Changing a minibinder against an anti-anti-sigma factor

The target is an anti-anti-sigma factor from Catenuloplanes.

Target sequence: MEIEIRDRFDQHTIAGVADVLDGAQAIRPHRLVLDLAGCTTIDASAVDLLLATHRRVWHDGGRLILRRPSCRVHRLLALAHIADVIEVELAAEPAVAVSGRAGPDGETQ

Starting binder: MFASSSAAFLREFRDDPDYAVDVSSRYAERVRRRLPGASPEVRELERAIERLQKSGRSSEEAISELLSAFRRLMDIAARQQ

Modelled complex:
């Protein structure tokens, strides 16, 4: 089960996000993934909801995973003391060959 | 953004010792891997988990010790992000 959280995840959007998460938890997923790649910020209400969701999913035998937080959002999770509590997953290897790199033949650099 | 959310979260452990044990064990493993310099605080949490399990997961004293050890480690881990 994967849910995207776009834009703000804060007191102004919390009711809508909570409704979506409630619906997702009702099916008791083995794995609930929150994709944060489009998420610009979080606040205390978002942290409270994440922790409540973590506990409920755990009781249903599932796991809550936060995926692809920006550097800013990841730091906010750390300041809220939950970055090591809730599993955080960086994007699958996004490595792309860098075009334009000189070959390894040792041309004068 | 400070810890009132995390304090409320830890209070839930009192009514939910199976959750507390599992979450604390996973947290200790994650912090040990990320912050090897926090080994004393990780060991303190690990000992508190063991004491709670030995108490049948119902001892208020053991739960209180777990919460104290968890909170101390959280404070260290947050400074190191």

All structures and binding effects here are computed predictions, not measurements.

Q: The starting binder is the first incumbent, the design to beat. Its F9 rests against target L51 and V85, while Y27, R30 and R34 all meet target D84. Is there any binding benefit from F to Y at position 9, Y to K at 27, and R to E at both 30 and 34?

A: None. The mutant is a large predicted liability. The pose shifts, Y9 hydrogen-bonds to the target backbone, and K27 pairs with D84, but neither glutamate keeps a steady contact. Acidic side chains probably suit the neighbourhood of D84 poorly.

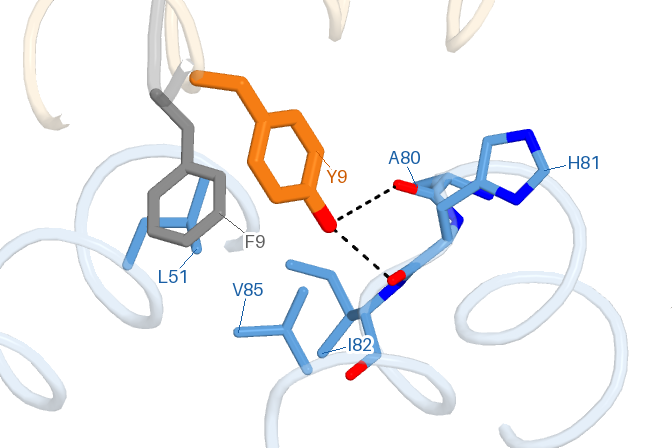
F to Y at position 9 near target L51, H81 and V85, with the old side chain gray, the new one orange and target residues blue. Each close-up shows one of several predicted models, with close polar atoms joined by dashes; the discussion ignores those that don't recur across predictions.

Q: Binder Y19 hydrogen-bonds to target H54 and lies against H54, R55 and W58. How would Y to F at position 19 change engagement with the target?

A: It leaves predicted engagement about unchanged, and the incumbent stays. F19 loses the hydrogen bond but keeps the same neighbours, suggesting that the ring matters more than its hydroxyl.

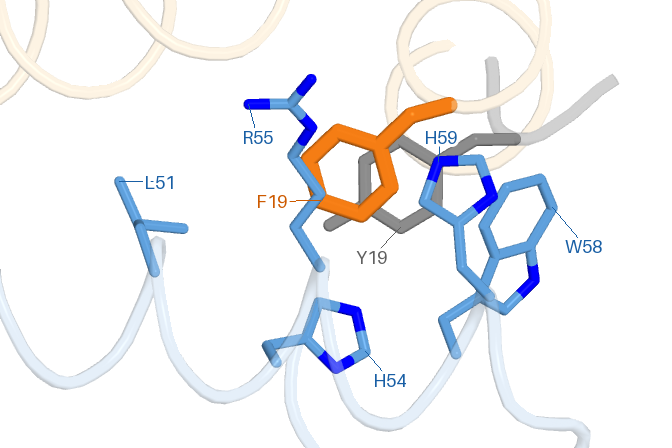
Y to F at position 19, with target H54, R55 and W58.

Q: Besides Y19, binder M1 grazes target A44, V31 meets D84, and M74 meets H81. Is it favourable or unfavourable to combine M to F at position 1, Y to W at 19, V to N at 31 and M to Q at 74?

A: Strongly unfavourable, as modelled. F1 and W19 reach more of the target and Q74 hydrogen-bonds to D84, but N31 loses contact and the pose shifts. The added bulk may disturb the fit, though no single change can be blamed.

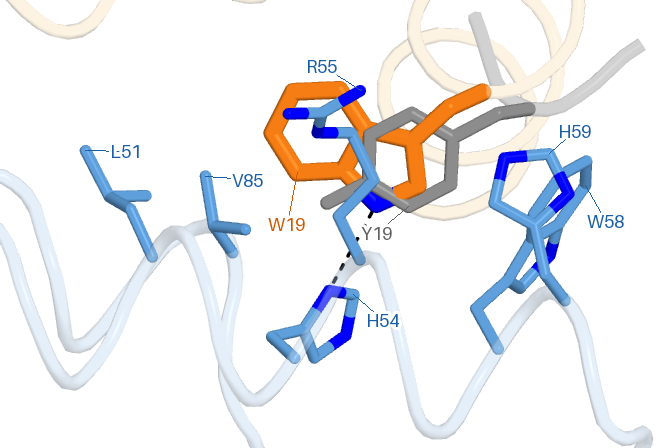
Y to W at position 19, with target H54, R55, W58 and V85.

Q: Binder M1 is peripheral, A3 has no steady contact, F9 covers target L51 and V85, and A78 meets target H81. Does binding benefit from M to Q at position 1, A to E at 3, F to L at 9 and A to S at 78?

A: No predicted benefit, no harm, so the incumbent stays. L9 still covers L51 and V85, so an aliphatic side chain seems adequate on this hydrophobic patch.

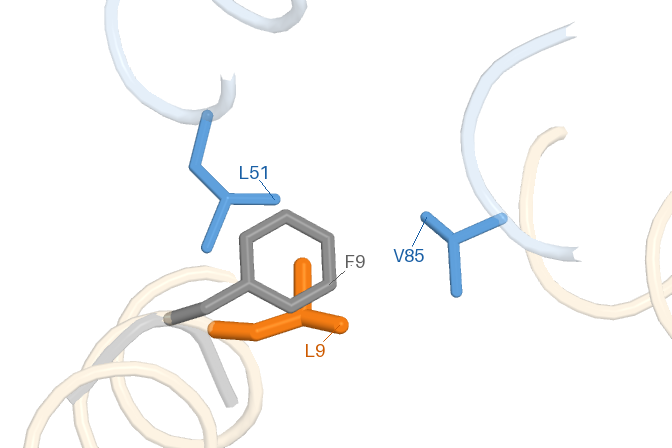
F to L at position 9, with target L51 and V85.

Q: Binder F2 skims target L79, Y19 sits by W58, R30 bonds to the backbone of D84 and V85, and A77 brushes D84. How would F to K at position 2, Y to R at 19, R to M at 30 and A to L at 77 affect engagement?

A: They weaken predicted engagement greatly, leaving no reliable placement on the target. One suspect is R19, which trades a ring for a positive charge near target R55.

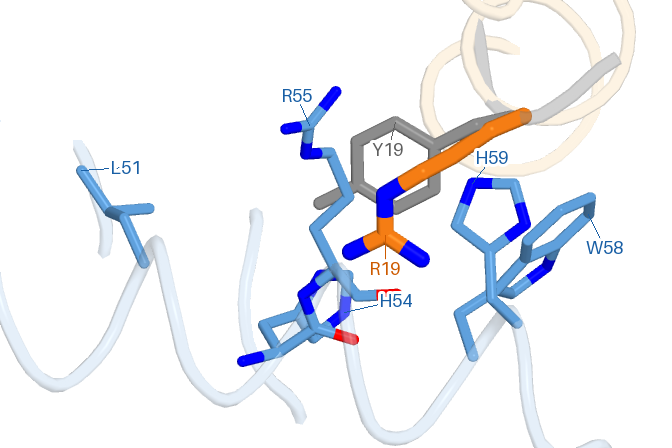
Y to R at position 19, overlaid on the earlier pose beside target H54, R55 and W58.

Q: Binder S6 meets target H81 and Q81 meets target A78, while F2 and F9 sit as before. State whether F to Y at position 2, S to R at 6, F to Y at 9 and Q to N at 81 are together favourable or unfavourable.

A: Unfavourable, by a large predicted margin. Y2 and R6 make no steady contact, and N81 makes little. Y9 again bonds to the backbone of target H81, so gaining that hydrogen bond does not ensure a better design.

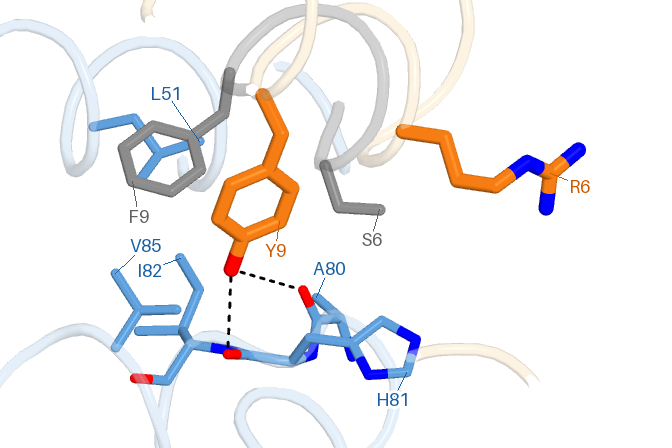
F to Y at position 9 and S to R at 6, with target L51, H81 and V85.

Q: Binder S6 touches target H81, and D16 forms a salt bridge with R55 and a hydrogen bond with H59. Is anything gained from S to M at position 6 and D to I at 16?

A: No, the pair is a plain predicted liability. M6 extends to L51 and V85, and I16 leans on W58. These greasy contacts may fail to repay the lost polar ones, or M6 may crowd the patch that F9 occupies.

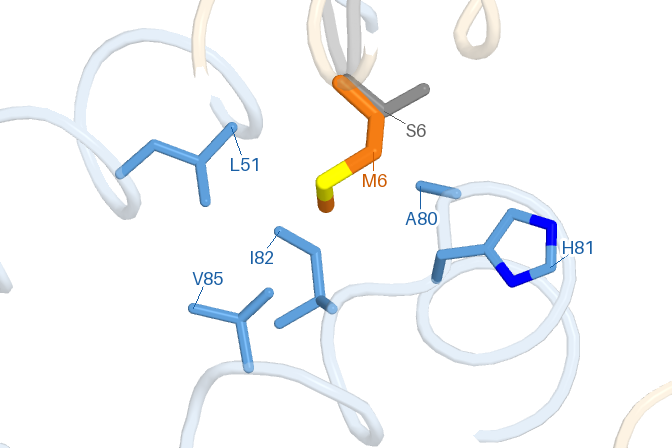
S to M at position 6, with target L51, H81 and V85.

Q: Binder F2 skims target L79, E12 pairs with R55, Y19 lies by W58, and Y27 covers D84 and V85. What happens to engagement with F to I at position 2, E to I at 12, Y to A at 19 and Y to R at 27?

A: It weakens sharply in the prediction, and the binder has no dependable pose. Removing a salt bridge along with both tyrosine rings plausibly takes away too much support.

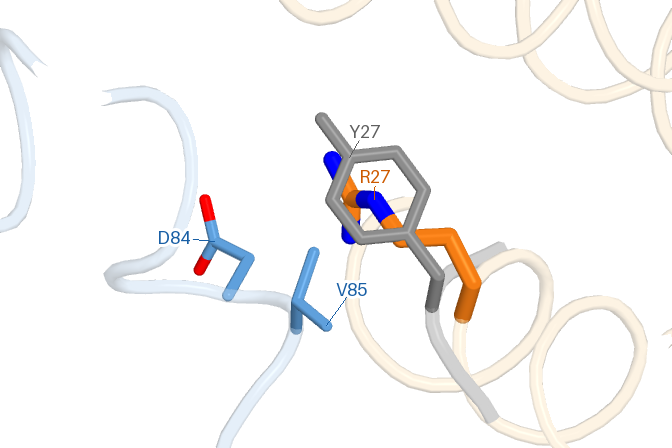
Y to R at position 27, overlaid on the earlier pose beside target D84 and V85.

Q: Binder M1 and V23 touch the target lightly, while D16 pairs with target R55 and R34 with D84. Are M to Y at position 1, D to Q at 16, V to M at 23 and R to K at 34 favourable as a set?

A: They are predicted to be very unfavourable. No trustworthy pose emerges, so contacts cannot explain the result.

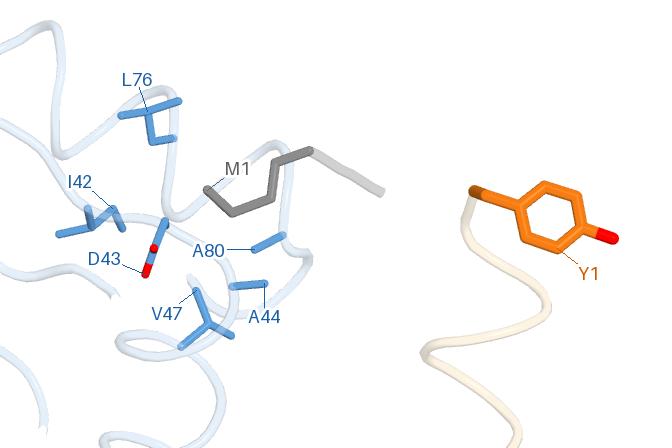
M to Y at position 1, overlaid on the earlier pose beside target D43, A44 and A80.

Q: Binder D15 has no steady contact, and A77 brushes target D84. Is there any binding benefit from D to K at position 15 and A to V at 77?

A: Yes, a predicted benefit, and this mutant becomes the incumbent. K15 lies against target R55 despite their like charges, and V77 still only brushes D84. Binder S5 moves from target D48 to A80, and D16 loses its salt bridge. These contacts offer no clear explanation.

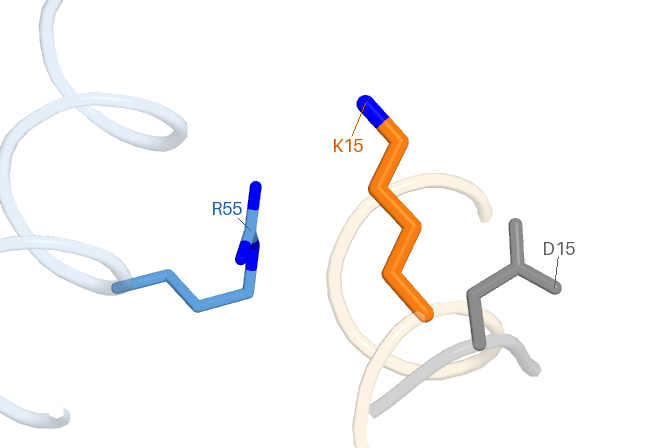
D to K at position 15 beside target R55, with the old binder overlaid on the new pose.

Q: With binder K15 now against target R55, how would K to A at position 15 change engagement?

A: Predicted engagement is about the same, so K15 stays. A15 also touches R55, which suggests the positive charge is unimportant. The previous gain may owe more to losing the aspartate or to V77.

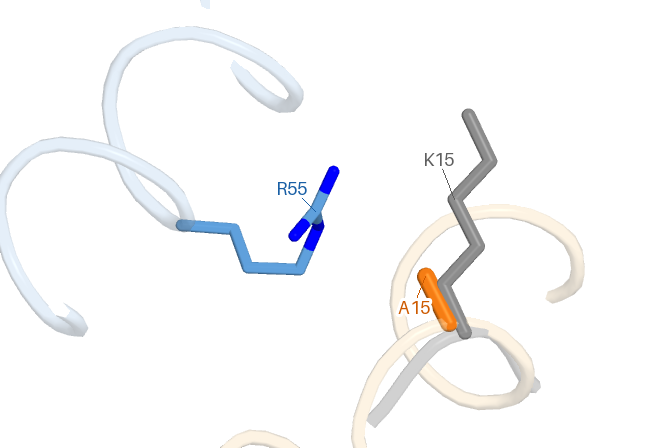
K to A at position 15, with target R55.

Q: The incumbent's F9 meets target L51, H81, I82 and V85, and its Y27 meets D84. State whether F to Y at position 9 with Y to S at 27 is favourable or unfavourable.

A: Markedly unfavourable in the model. Y9 loses I82, S27 bonds to the backbone of D84, and binder S5 leaves A80. Every mutant carrying Y9 has fared badly, so its hydroxyl may fit poorly here, although it is never tested alone.

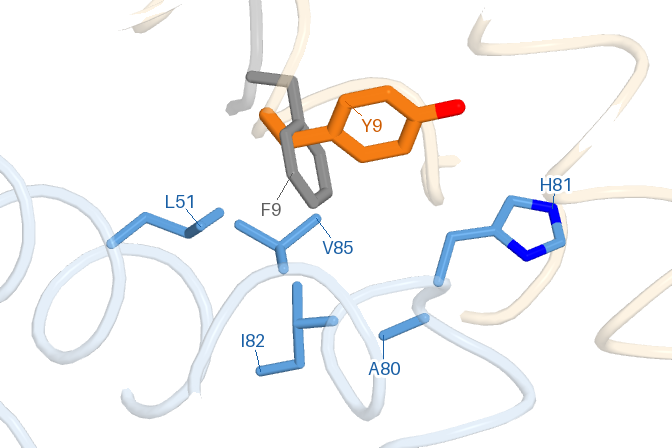
F to Y at position 9, with target L51, H81, I82 and V85.

Q: Binder D18 rests on target W58, and R26 lightly meets H54 and V85. Does binding benefit from D to F at position 18 and R to Q at 26?

A: No, they are a large predicted liability. F18 only grazes W58, and Q26 has no steady contact. The new ring apparently finds little to hold, but the contacts hardly account for so large a drop.

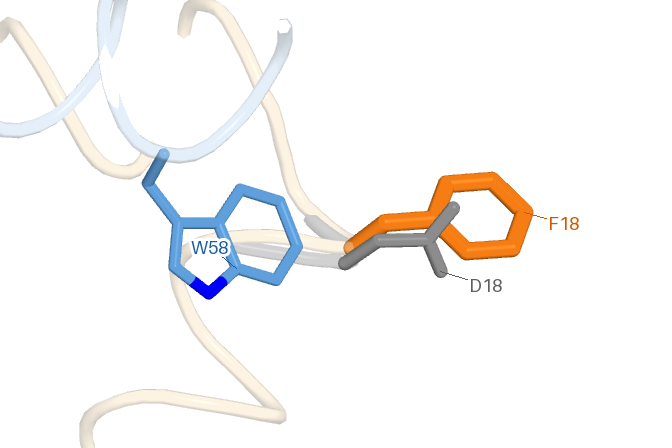
D to F at position 18, with target W58.

Q: Binder Y19 still lies among target H54, R55 and W58, and R30 bonds to the backbone of D84. How would Y to K at position 19 and R to H at 30 affect engagement?

A: They weaken it severely in the prediction, and no convincing pose remains. This fits a need for a ring at position 19, though H30 may share the blame.

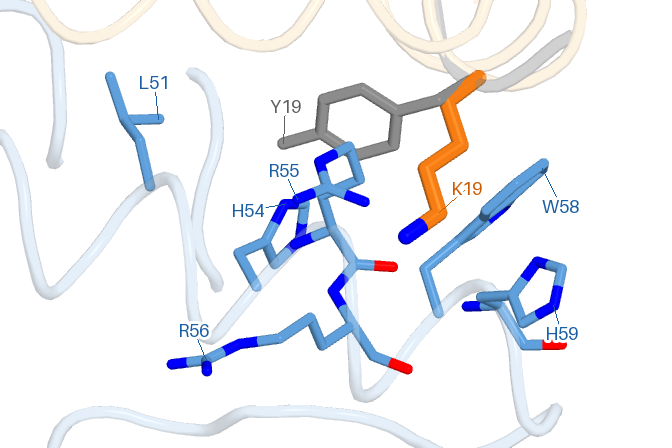
Y to K at position 19, overlaid on the earlier pose beside target H54, R55 and W58.

Q: Binder D22 touches and hydrogen-bonds to target W58. Is D to Y at position 22 favourable or unfavourable?

A: Favourable, as predicted, and the incumbent now carries Y22. The hydrogen bond goes, the new ring lies against W58, and binder R26 gains a bond to the backbone of target V85. An aromatic ring probably suits the broad tryptophan surface better than a carboxylate does.

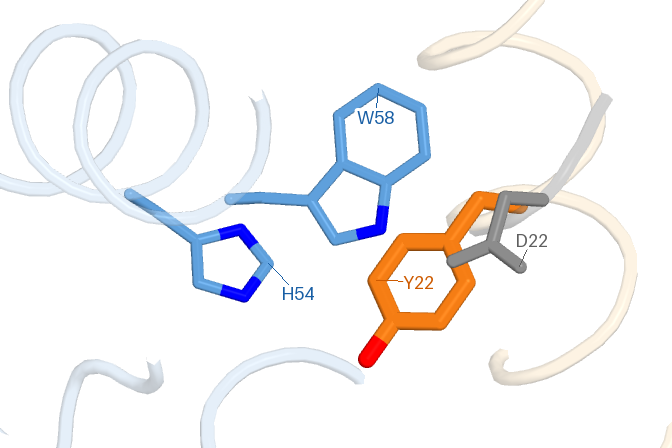
D to Y at position 22, with target H54 and W58.

Q: Binder F2 now rests on target L76, L79 and A80, D18 on W58, and R30 on A83 and D84, while R57 has no steady contact. Is there any benefit from F to H at position 2, D to G at 18, R to K at 30 and R to L at 57?

A: Yes, a predicted benefit, making this the incumbent. H2 hydrogen-bonds to target H81, G18 and K30 make only light contact, and L57 makes no steady one. The histidine pairing may help, but its share cannot be separated from the rest.

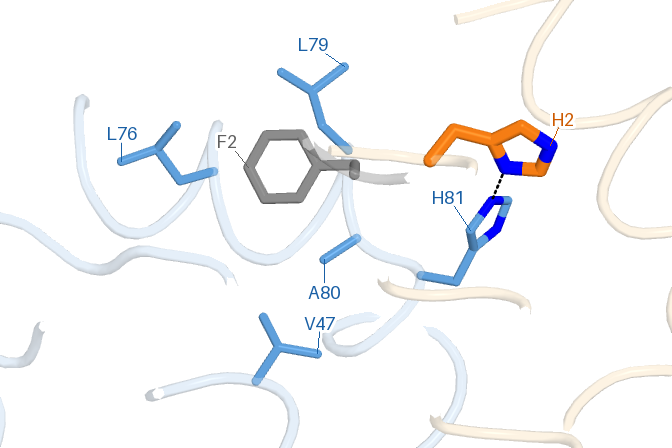
F to H at position 2, with target L76, L79, A80 and H81.

That last mutant is the best overall, with far better predicted binding than the start and a confidently modelled interface. It carries H2, K15, G18, Y22, K30, L57 and V77.

Final binder: MHASSSAAFLREFRKDPGYAVYVSSRYAEKVRRRLPGASPEVRELERAIERLQKSGLSSEEAISELLSAFRRLMDIVARQQ

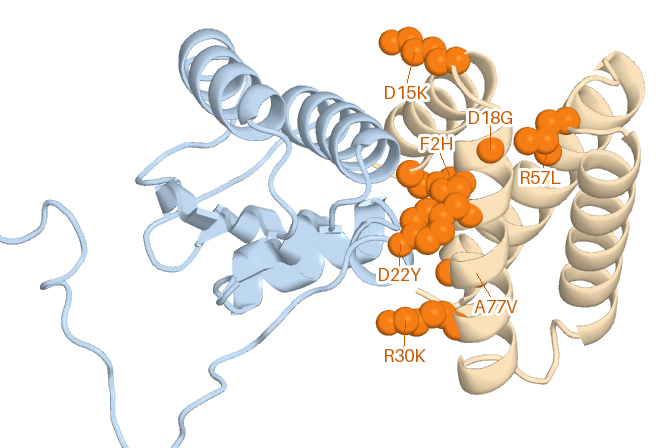
The final complex, with the target pale blue, the binder pale orange and side chains that differ from the start as orange spheres.

The predictions favor aromatic cover for the target's H54, R55 and W58: tyrosine or phenylalanine at binder position 19, and tyrosine at 22, the only gain traced to a single change. They favor a nonpolar side chain at 9, phenylalanine or apparently leucine, against target L51 and V85. Around these, the best design keeps E12 paired with target R55, R34 paired with D84, and Y27 across H81, D84 and V85, while its H2, M74 and V77 also meet H81.

Mutants fare poorly in the predictions when they carry tyrosine at 9, a charged, tiny or oversized residue at 19, no ring at 27, no aspartate at 16, or acids facing target D84. Those warnings all come from combined changes, so each remains an inference.